# Side-chain replacements in a minibinder for a bacterial DUF2059 domain-containing protein

The starting design is a 94-residue minibinder that meets its target, a bacterial DUF2059 domain-containing protein, with three helices. No binder here has been made or tested: all structures and binding effects are computed.

Target: MKQVCVGMLILMAIVSGQAQDIGQSKDFDYTTYGQMIYWKALTPEEKKVFLHAYLYRTYEIGNELKQNRKLKSAAPRYSAEIAEPVYKIFRDLDETGKNDLIYWIDTFYKHEFNHKESFNKALPYAFRKLKSGPETMNDVYKRSYPQ

Starting design: RRPTREDADFLRFGFRILVGGEETDLSEEQLEELRFDLFDLIYDLFDPEEARELERAYARLKNTDPDDPDYEERREAFREQFRRLLRELDEAEQ

Computed backbone of the complex, before any changes:
Amino acid sequence: MKQVCVGMLILMAIVSGQAQDIGQSKDFDYTTYGQMIYWKALTPEEKKVFLHAYLYRTYEIGNELKQNRKLKSAAPRYSAEIAEPVYKIFRDLDETGKNDLIYWIDTFYKHEFNHKESFNKALPYAFRKLKSGPETMNDVYKRSYPQ
Amino acid sequence: RRPTREDADFLRFGFRILVGGEETDLSEEQLEELRFDLFDLIYDLFDPEEARELERAYARLKNTDPDDPDYEERREAFREQFRRLLRELDEAEQ
Repeated sequence: MKQVCVGMLILMAIVSGQAQDIGQSKDFDYTTYGQMIYWKALTPEEKKVFLHAYLYRTYEIGNELKQNRKLKSAAPRYSAEIAEPVYKIFRDLDETGKNDLIYWIDTFYKHEFNHKESFNKALPYAFRKLKSGPETMNDVYKRSYPQ
Repeated sequence: RRPTREDADFLRFGFRILVGGEETDLSEEQLEELRFDLFDLIYDLFDPEEARELERAYARLKNTDPDDPDYEERREAFREQFRRLLRELDEAEQ
């Protein structure tokens, strides 16, 4: 109940483009800092609620497209290219997997070269790390460019 | 920590990809992993201030449109700073 309310608030703030009411200063520039400053402002519990709100909003956009005569033709493509990839990430996610996903999103944003990247880049990265083994790019390098 | 030969080879590979723009068979996901593993190694091997300055230079370049008049200047700045770290690495291997 409480987590759903917090997730709805966060989702509405994202949709409206207002990040100022989520503990950010008035100098916060969403477009300059991407999602990094927004994500880092969340507590661990709020991050879980954010993930569920992100999933829920992904679903609701599909419904909005289907119900709008001017946008209805985009619904199948939205489903195939945007919504289904998100659903795949959450489909078999238990609490341990959710915590690990959050860890990898945190890791994605720890590097300054990602500070301006949107969450729609961070989430697929985190899912890939969740599914991948301990293989490094050095291991890939050795296979691709044998000396 | 002390760099291995494998560490050095990987750093030189990362240099060619991120600076030289070499064509590779790497997917976008693999390039993303390359960036993470490369900079994690750089922070592991070098002075933290030097590593941070290199990352800052890379972040500036990554966020610059290739059509921006400043792009080549930022690319050259990143190249020179990375090359400096590679020279330190070569000296340490002596």

Below, residues numbered above 100 belong to the target and the rest to the binder. Helix 1 rests against Met137, Tyr141 and Tyr145. Helix 2 offers acidic side chains to Arg128 and Lys129 and sets Phe36 among Phe108, His111 and Tyr125. Helix 3 lies along Glu112 and Phe113. Each design is built on and compared with the current lead, initially the starting design.

## Glu29→Lys and Asp40→Gln

Is this design worse at binding than the current lead?

Prediction: Yes, worse. No reliable bound arrangement emerges. On helix 2, Glu29 lies against Arg128 and Asp40 hydrogen-bonds to His111. Lysine may repel the arginine, though either replacement could be responsible.

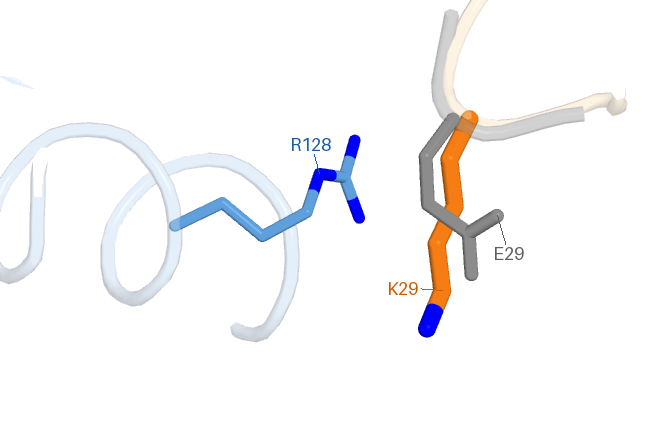
Glu29→Lys beside Arg128, with the old side chain gray, the new one orange and target residues blue. These views use one predicted model apiece and draw its polar contacts as dashes; the discussion ignores those that don't recur across predictions.

## Asp37→Gln

Does this replacement reduce affinity for the target?

Prediction: No, affinity seems to increase, making this the current lead. Like aspartate, Gln37 touches Thr136 and Met137 and hydrogen-bonds to the Met137 backbone. Its extra length may let helix 2 settle differently: Phe36 gains Phe113 and Tyr43 gains His111, although Glu33 loses Arg128 and Met137.

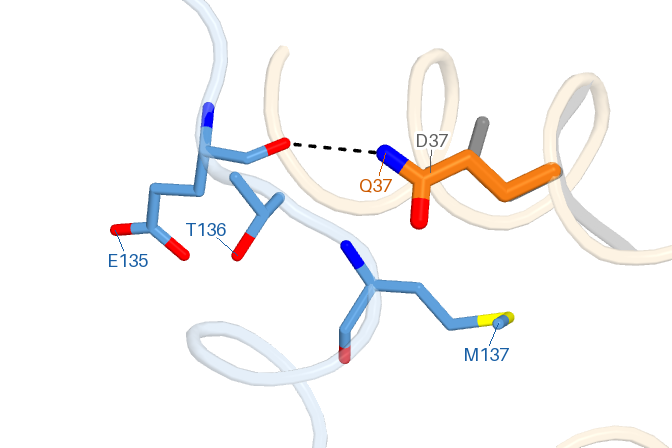
Asp37→Gln with Glu135, Thr136 and Met137.

## Gln37→Asn and Glu55→Lys

True or false: this design and the current lead bind about equally.

Prediction: False; it binds far worse, and its placement is uncertain. Asparagine shortens the side chain that reaches Met137. On helix 3, lysine displaces a glutamate that hydrogen-bonds to His111 and the Glu112 backbone, a job a positive group probably cannot do.

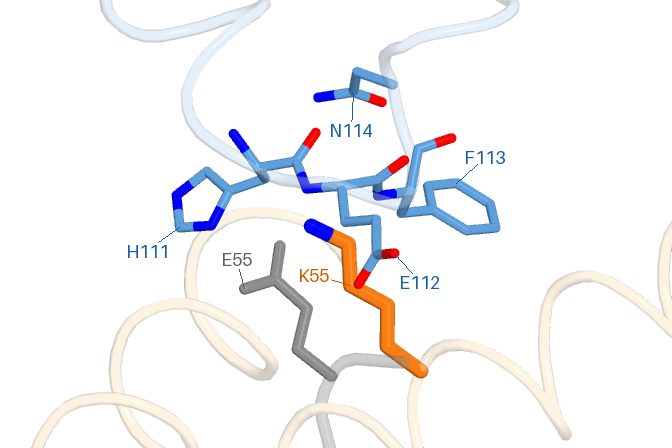
Glu55→Lys with His111, Glu112, Phe113 and Asn114.

## Glu33→Tyr and Phe36→Asn

Do these replacements bring about stronger binding?

Prediction: No, binding weakens greatly, with no dependable pose. Tyrosine cannot reproduce Glu33's salt bridge to Lys129, and small, polar asparagine seems a poor substitute for Phe36 amid the target's aromatic rings.

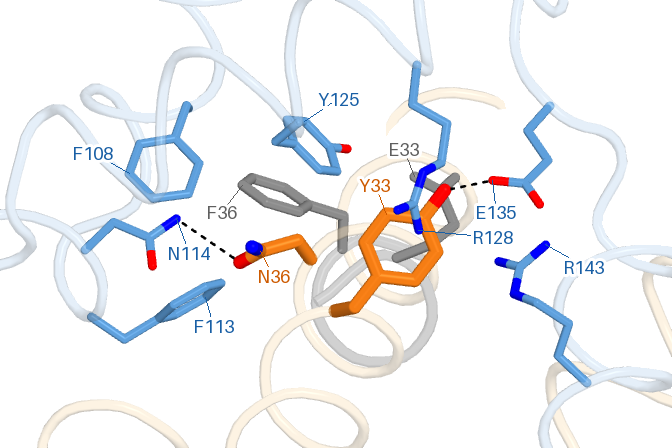
Phe36→Asn and Glu33→Tyr with Phe108, Phe113, Tyr125 and Arg128.

## Phe13→Val and Glu22→Tyr

Could this pair weaken the interaction?

Prediction: Yes, it likely weakens it greatly. The binder finds no convincing position. Glu22, in a loop, has no consistent target contact, so suspicion falls on helix 1, where valine may be too small to span Tyr141 and Tyr145 as Phe13 does.

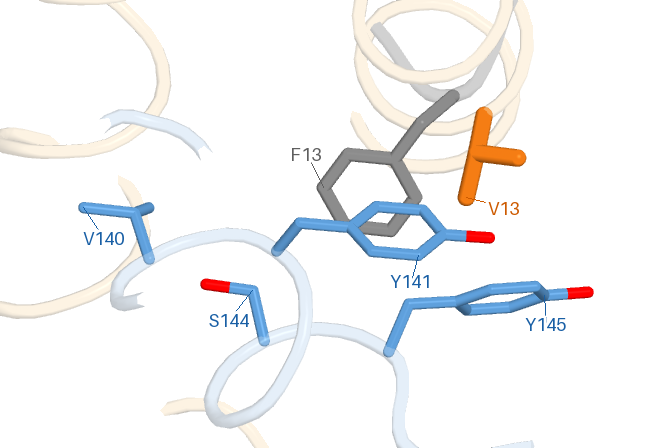
Phe13→Val with Val140, Tyr141 and Tyr145.

## Phe10→Leu and Asn63→Ser

Does this design bind less well than the current lead?

Prediction: Yes, less well. Leu10 keeps helix 1 against Met137 and adds Tyr141, but Ser63 gives up asparagine's contact with Lys116, and Phe36 leaves Phe113. With gains and losses mixed, the cause is unclear.

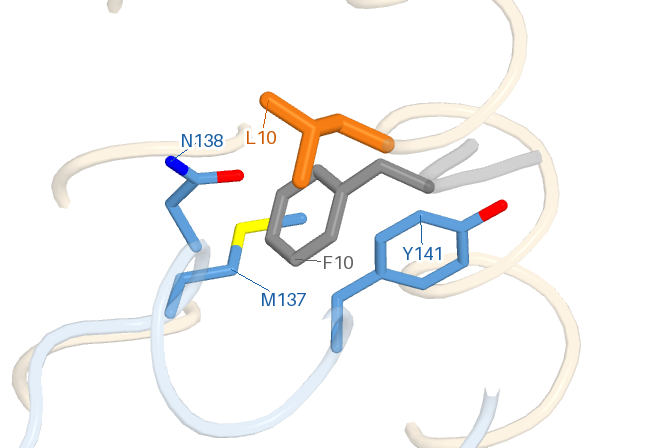
Phe10→Leu with Met137, Asn138 and Tyr141.

## Phe13→Arg and Glu32→Ala

Do these replacements lower affinity?

Prediction: Yes, affinity seems to decrease. Arg13 retains Tyr141 but not Tyr145. Ala32, on helix 2, has neither glutamate's charge for Arg128 nor its reach to Tyr125. Asp40 also loses its links to Lys110 and His111.

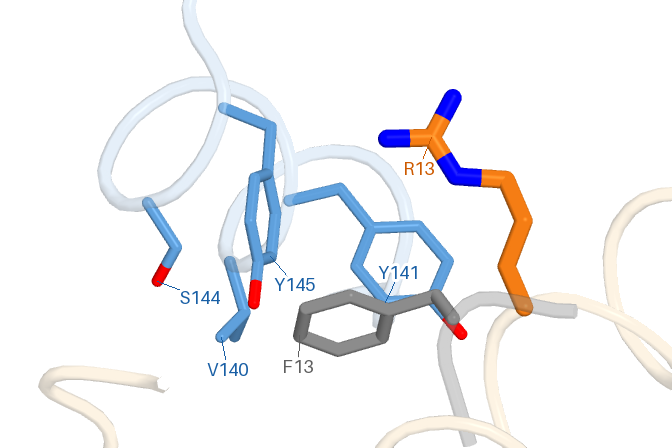
Phe13→Arg with Tyr141, Ser144 and Tyr145.

## Phe36→Trp and Phe39→Gln

True or false: binding stays about level with the current lead.

Prediction: False; it is far worse, and the complex is poorly defined. Tryptophan may crowd the aromatic pocket holding Phe36, while glutamine removes a ring that lies against Phe113. Either could explain the drop.

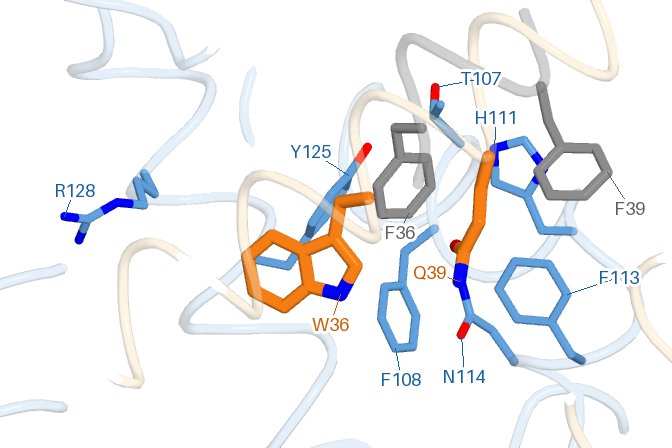
Phe36→Trp and Phe39→Gln with Phe108, His111, Phe113 and Tyr125.

## Glu6→Leu and Asp9→Gly

Does this pair strengthen binding?

Prediction: Yes, stronger binding results, and the design becomes the current lead. Glu6 has no stable target contact by this stage, whereas Leu6 meets Met137 and Tyr141. Gly9 only grazes Tyr141, which Asp9 rested against, and Phe10 now reaches that ring. Shedding two charges plausibly suits this hydrophobic patch.

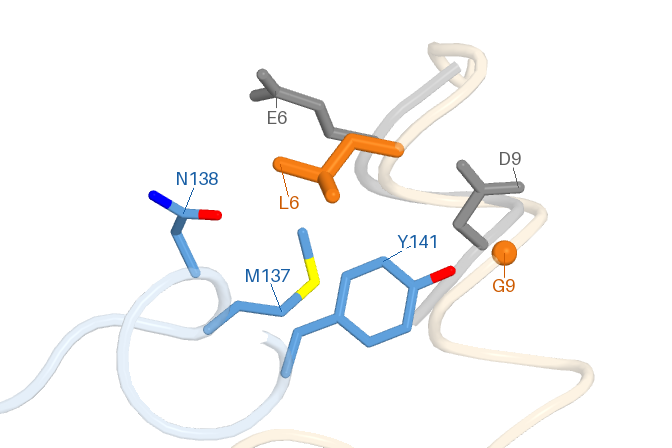
Glu6→Leu and Asp9→Gly with Met137, Asn138 and Tyr141.

## Phe13→Trp, Glu33→Asp and Glu55→Asp

Could these replacements weaken the interaction?

Prediction: Unlikely; they should strengthen it, and all three carry forward. The larger Trp13 keeps Tyr141 and Tyr145 and adds Met137. Asp33 pairs with both Arg128 and Lys129, where Glu33 paired only with Lys129 and sat near the like-charged Glu135. Asp55 trades a hydrogen bond to His111 for one to the Phe113 backbone. The credit cannot be divided.

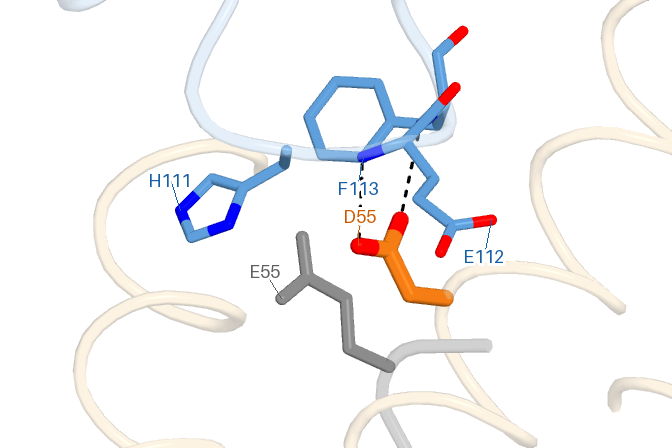
Glu55→Asp with His111, Glu112 and Phe113.

## Glu32→Leu, Asp40→Asn and Arg56→Gln

Is this design a poorer binder than the current lead?

Prediction: Yes, far poorer. Each replacement removes a salt bridge: Glu32 with Arg128, Asp40 with Lys110, and helix 3's Arg56 with Glu112. Leu32 gains Phe108 and both amides form hydrogen bonds, but these apparently cannot make up for the charge pairs.

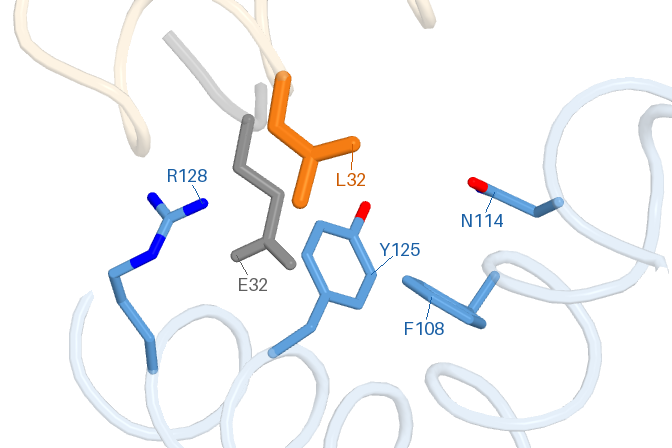
Glu32→Leu with Phe108, Tyr125 and Arg128.

## Leu6→Phe and Asp33→Met

Does this pair reduce affinity?

Prediction: Yes, affinity seems to fall sharply. Leu6 touches Lys142 in the current lead, and Phe6 adds Asn138 and Tyr141. Met33 lies against Thr136 and Met137 but forfeits the salt bridges to Arg128 and Lys129, which is the likelier cost.

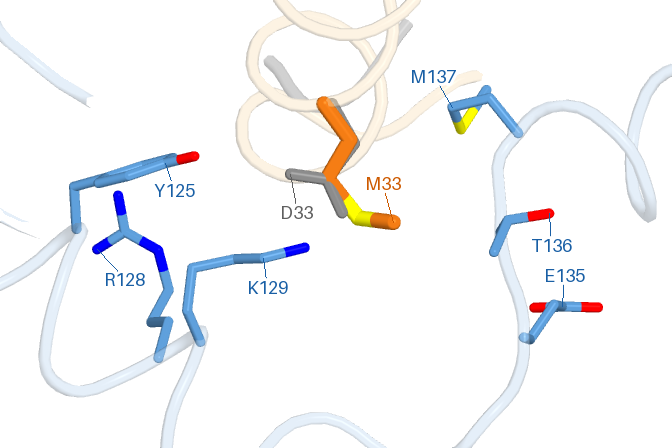
Asp33→Met with Arg128, Lys129, Thr136 and Met137.

## Glu32→Leu and Asp33→Glu

True or false: this design roughly matches the current lead.

Prediction: False; it binds far worse. Leu32 again touches Phe108 and Tyr125, while Glu33 keeps only Lys129. Neither position now pairs with Arg128, suggesting that this arginine needs an acidic partner.

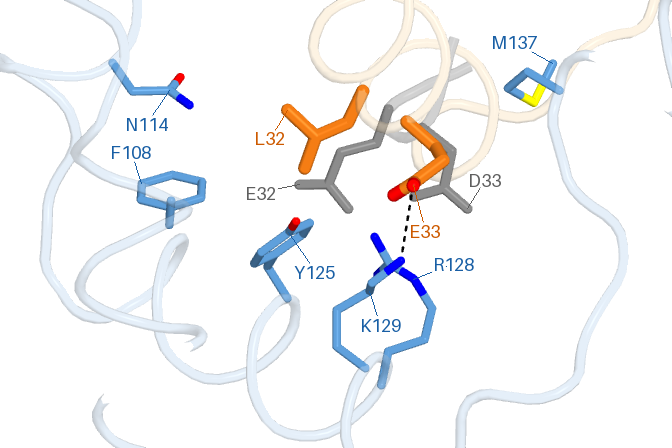
Asp33→Glu and Glu32→Leu with Tyr125, Arg128 and Lys129.

## Arg16→Met

Does this replacement bring about stronger binding?

Prediction: No; binding about matches the current lead, which is retained. On helix 1, Arg16 only brushes Tyr145 and Met16 makes no lasting contact, so little seems to be at stake.

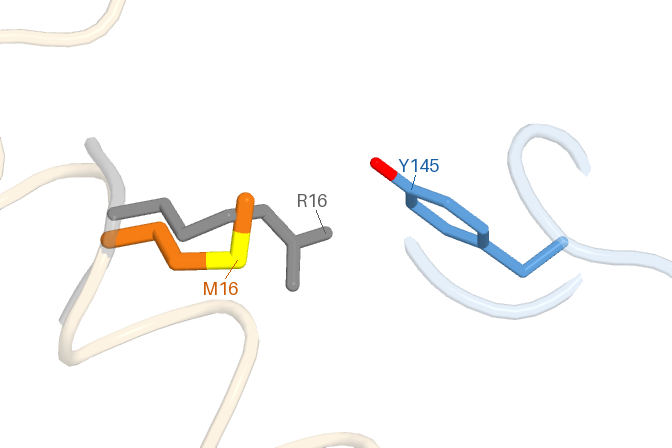
Arg16→Met beside Tyr145.

## Arg16→Tyr and Ala59→Gly

Could this pair weaken the interaction?

Prediction: Unlikely; it should stay similar, so neither is kept. Tyr16 also fails to engage the target. Gly59 loses most of alanine's contact with Phe113, perhaps offset on helix 3 by Lys62 bonding to the Phe113 backbone and Arg52 meeting Glu112.

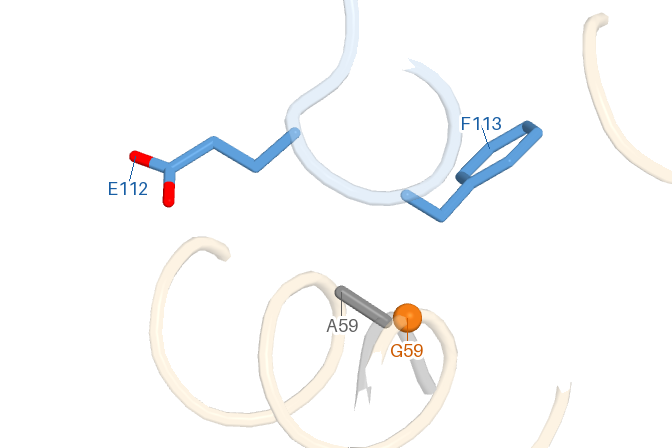
Ala59→Gly with Glu112 and Phe113.

## Phe36→Leu

Is this design worse at binding than the current lead?

Prediction: No, they are comparable, and Phe36 stays. Leucine touches the same Phe108, Phe113 and Tyr125, suggesting that hydrophobic fit matters more than aromaticity. Glu32 and Asp33 exchange their Arg128 salt bridges for hydrogen bonds to Asn114 and Tyr125, respectively, so losing those bridges is not always costly.

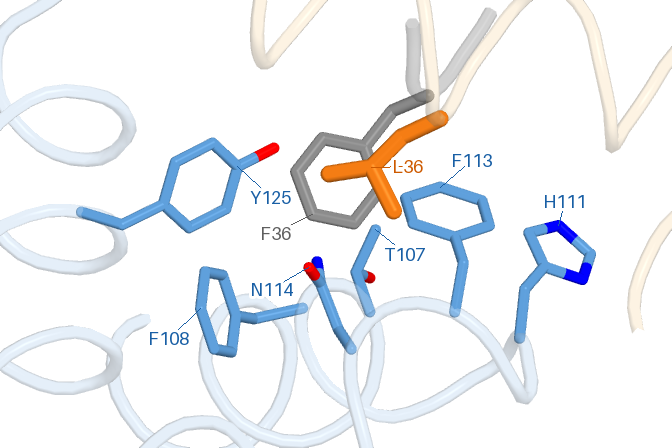
Phe36→Leu with Phe108, His111, Phe113 and Tyr125.

## Glu29→Asp and Gln37→Glu

Do these replacements reduce affinity?

Prediction: No, affinity seems to increase, and this becomes the current lead. Asp29 forms a salt bridge with Arg128, which Glu29 merely touches in the preceding lead. Glu37 keeps glutamine's length and hydrogen-bonds to the backbone of Asn138 as well as Met137, plausibly because a carboxylate suits the exposed amides at the start of a helix. Either or both may help.

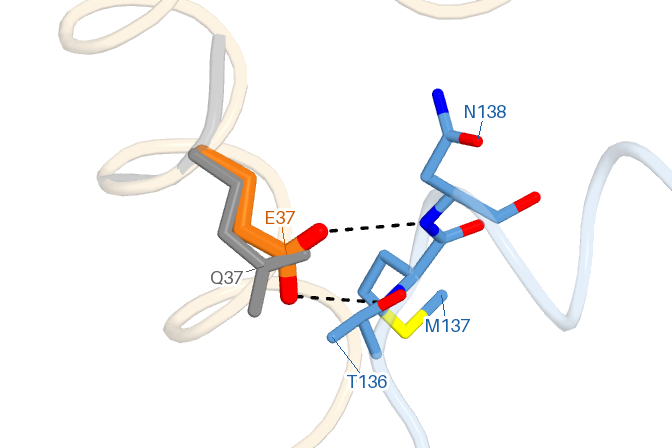
Gln37→Glu with Thr136, Met137 and Asn138.

## Gln30→Thr and Arg56→Glu

True or false: this design and the current lead bind about equally.

Prediction: False; it binds worse. On helix 2, Thr30 preserves glutamine's contact with Met137. Glu56, however, puts a like charge beside Glu112 in place of a salt bridge, the more probable culprit.

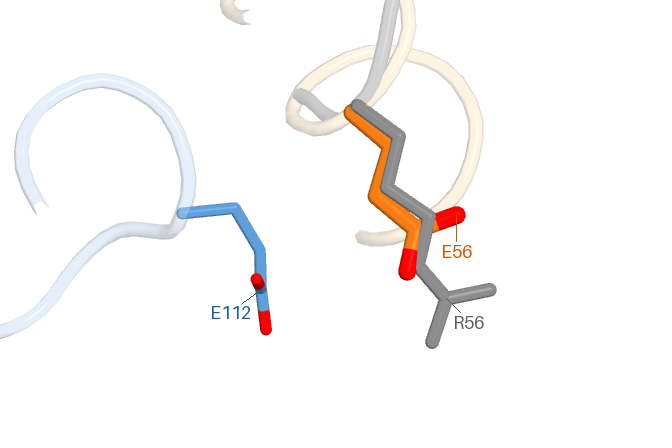
Arg56→Glu beside Glu112.

## The final design

The best design overall carries Glu6→Leu, Asp9→Gly, Phe13→Trp, Glu29→Asp, Glu33→Asp, Asp37→Glu and Glu55→Asp. It is predicted to bind far better than the start, with a confidently modelled interface.

Final design: RRPTRLDAGFLRWGFRILVGGEETDLSEDQLEDLRFELFDLIYDLFDPEEARELDRAYARLKNTDPDDPDYEERREAFREQFRRLLRELDEAEQ

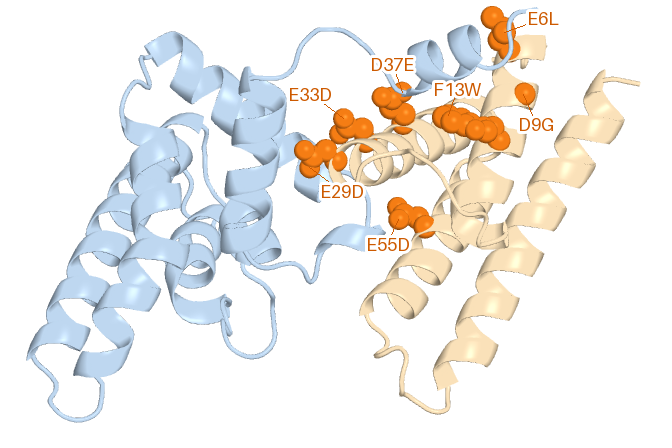
The final complex, with the target pale blue, the binder pale orange and side chains that differ from the start as orange spheres.

## What this target wants from a binder

The predictions favor hydrophobic side chains on helix 1: Leu6 beside Lys142, and Phe10 and Trp13 against Met137 and Tyr141. Position 36 wants phenylalanine or leucine among Phe108, Phe113 and Tyr125, with Phe39 and Tyr58 also covering Phe113.

Around these, they favor complementary charge: Asp29, Glu32 and Asp33 facing Arg128 and Lys129, Asp40 facing Lys110, and Arg56 facing Glu112. Backbone hydrogen bonds come from Glu37, at Met137 and Asn138, and Asp55, at Glu112 and Phe113. Position 16 appears tolerant.

The predictions argue against neutralizing or reversing those charges, even for extra packing, against valine or arginine at 13, and against asparagine or tryptophan at 36. Most replacements come in combination, so these individual preferences remain inferences.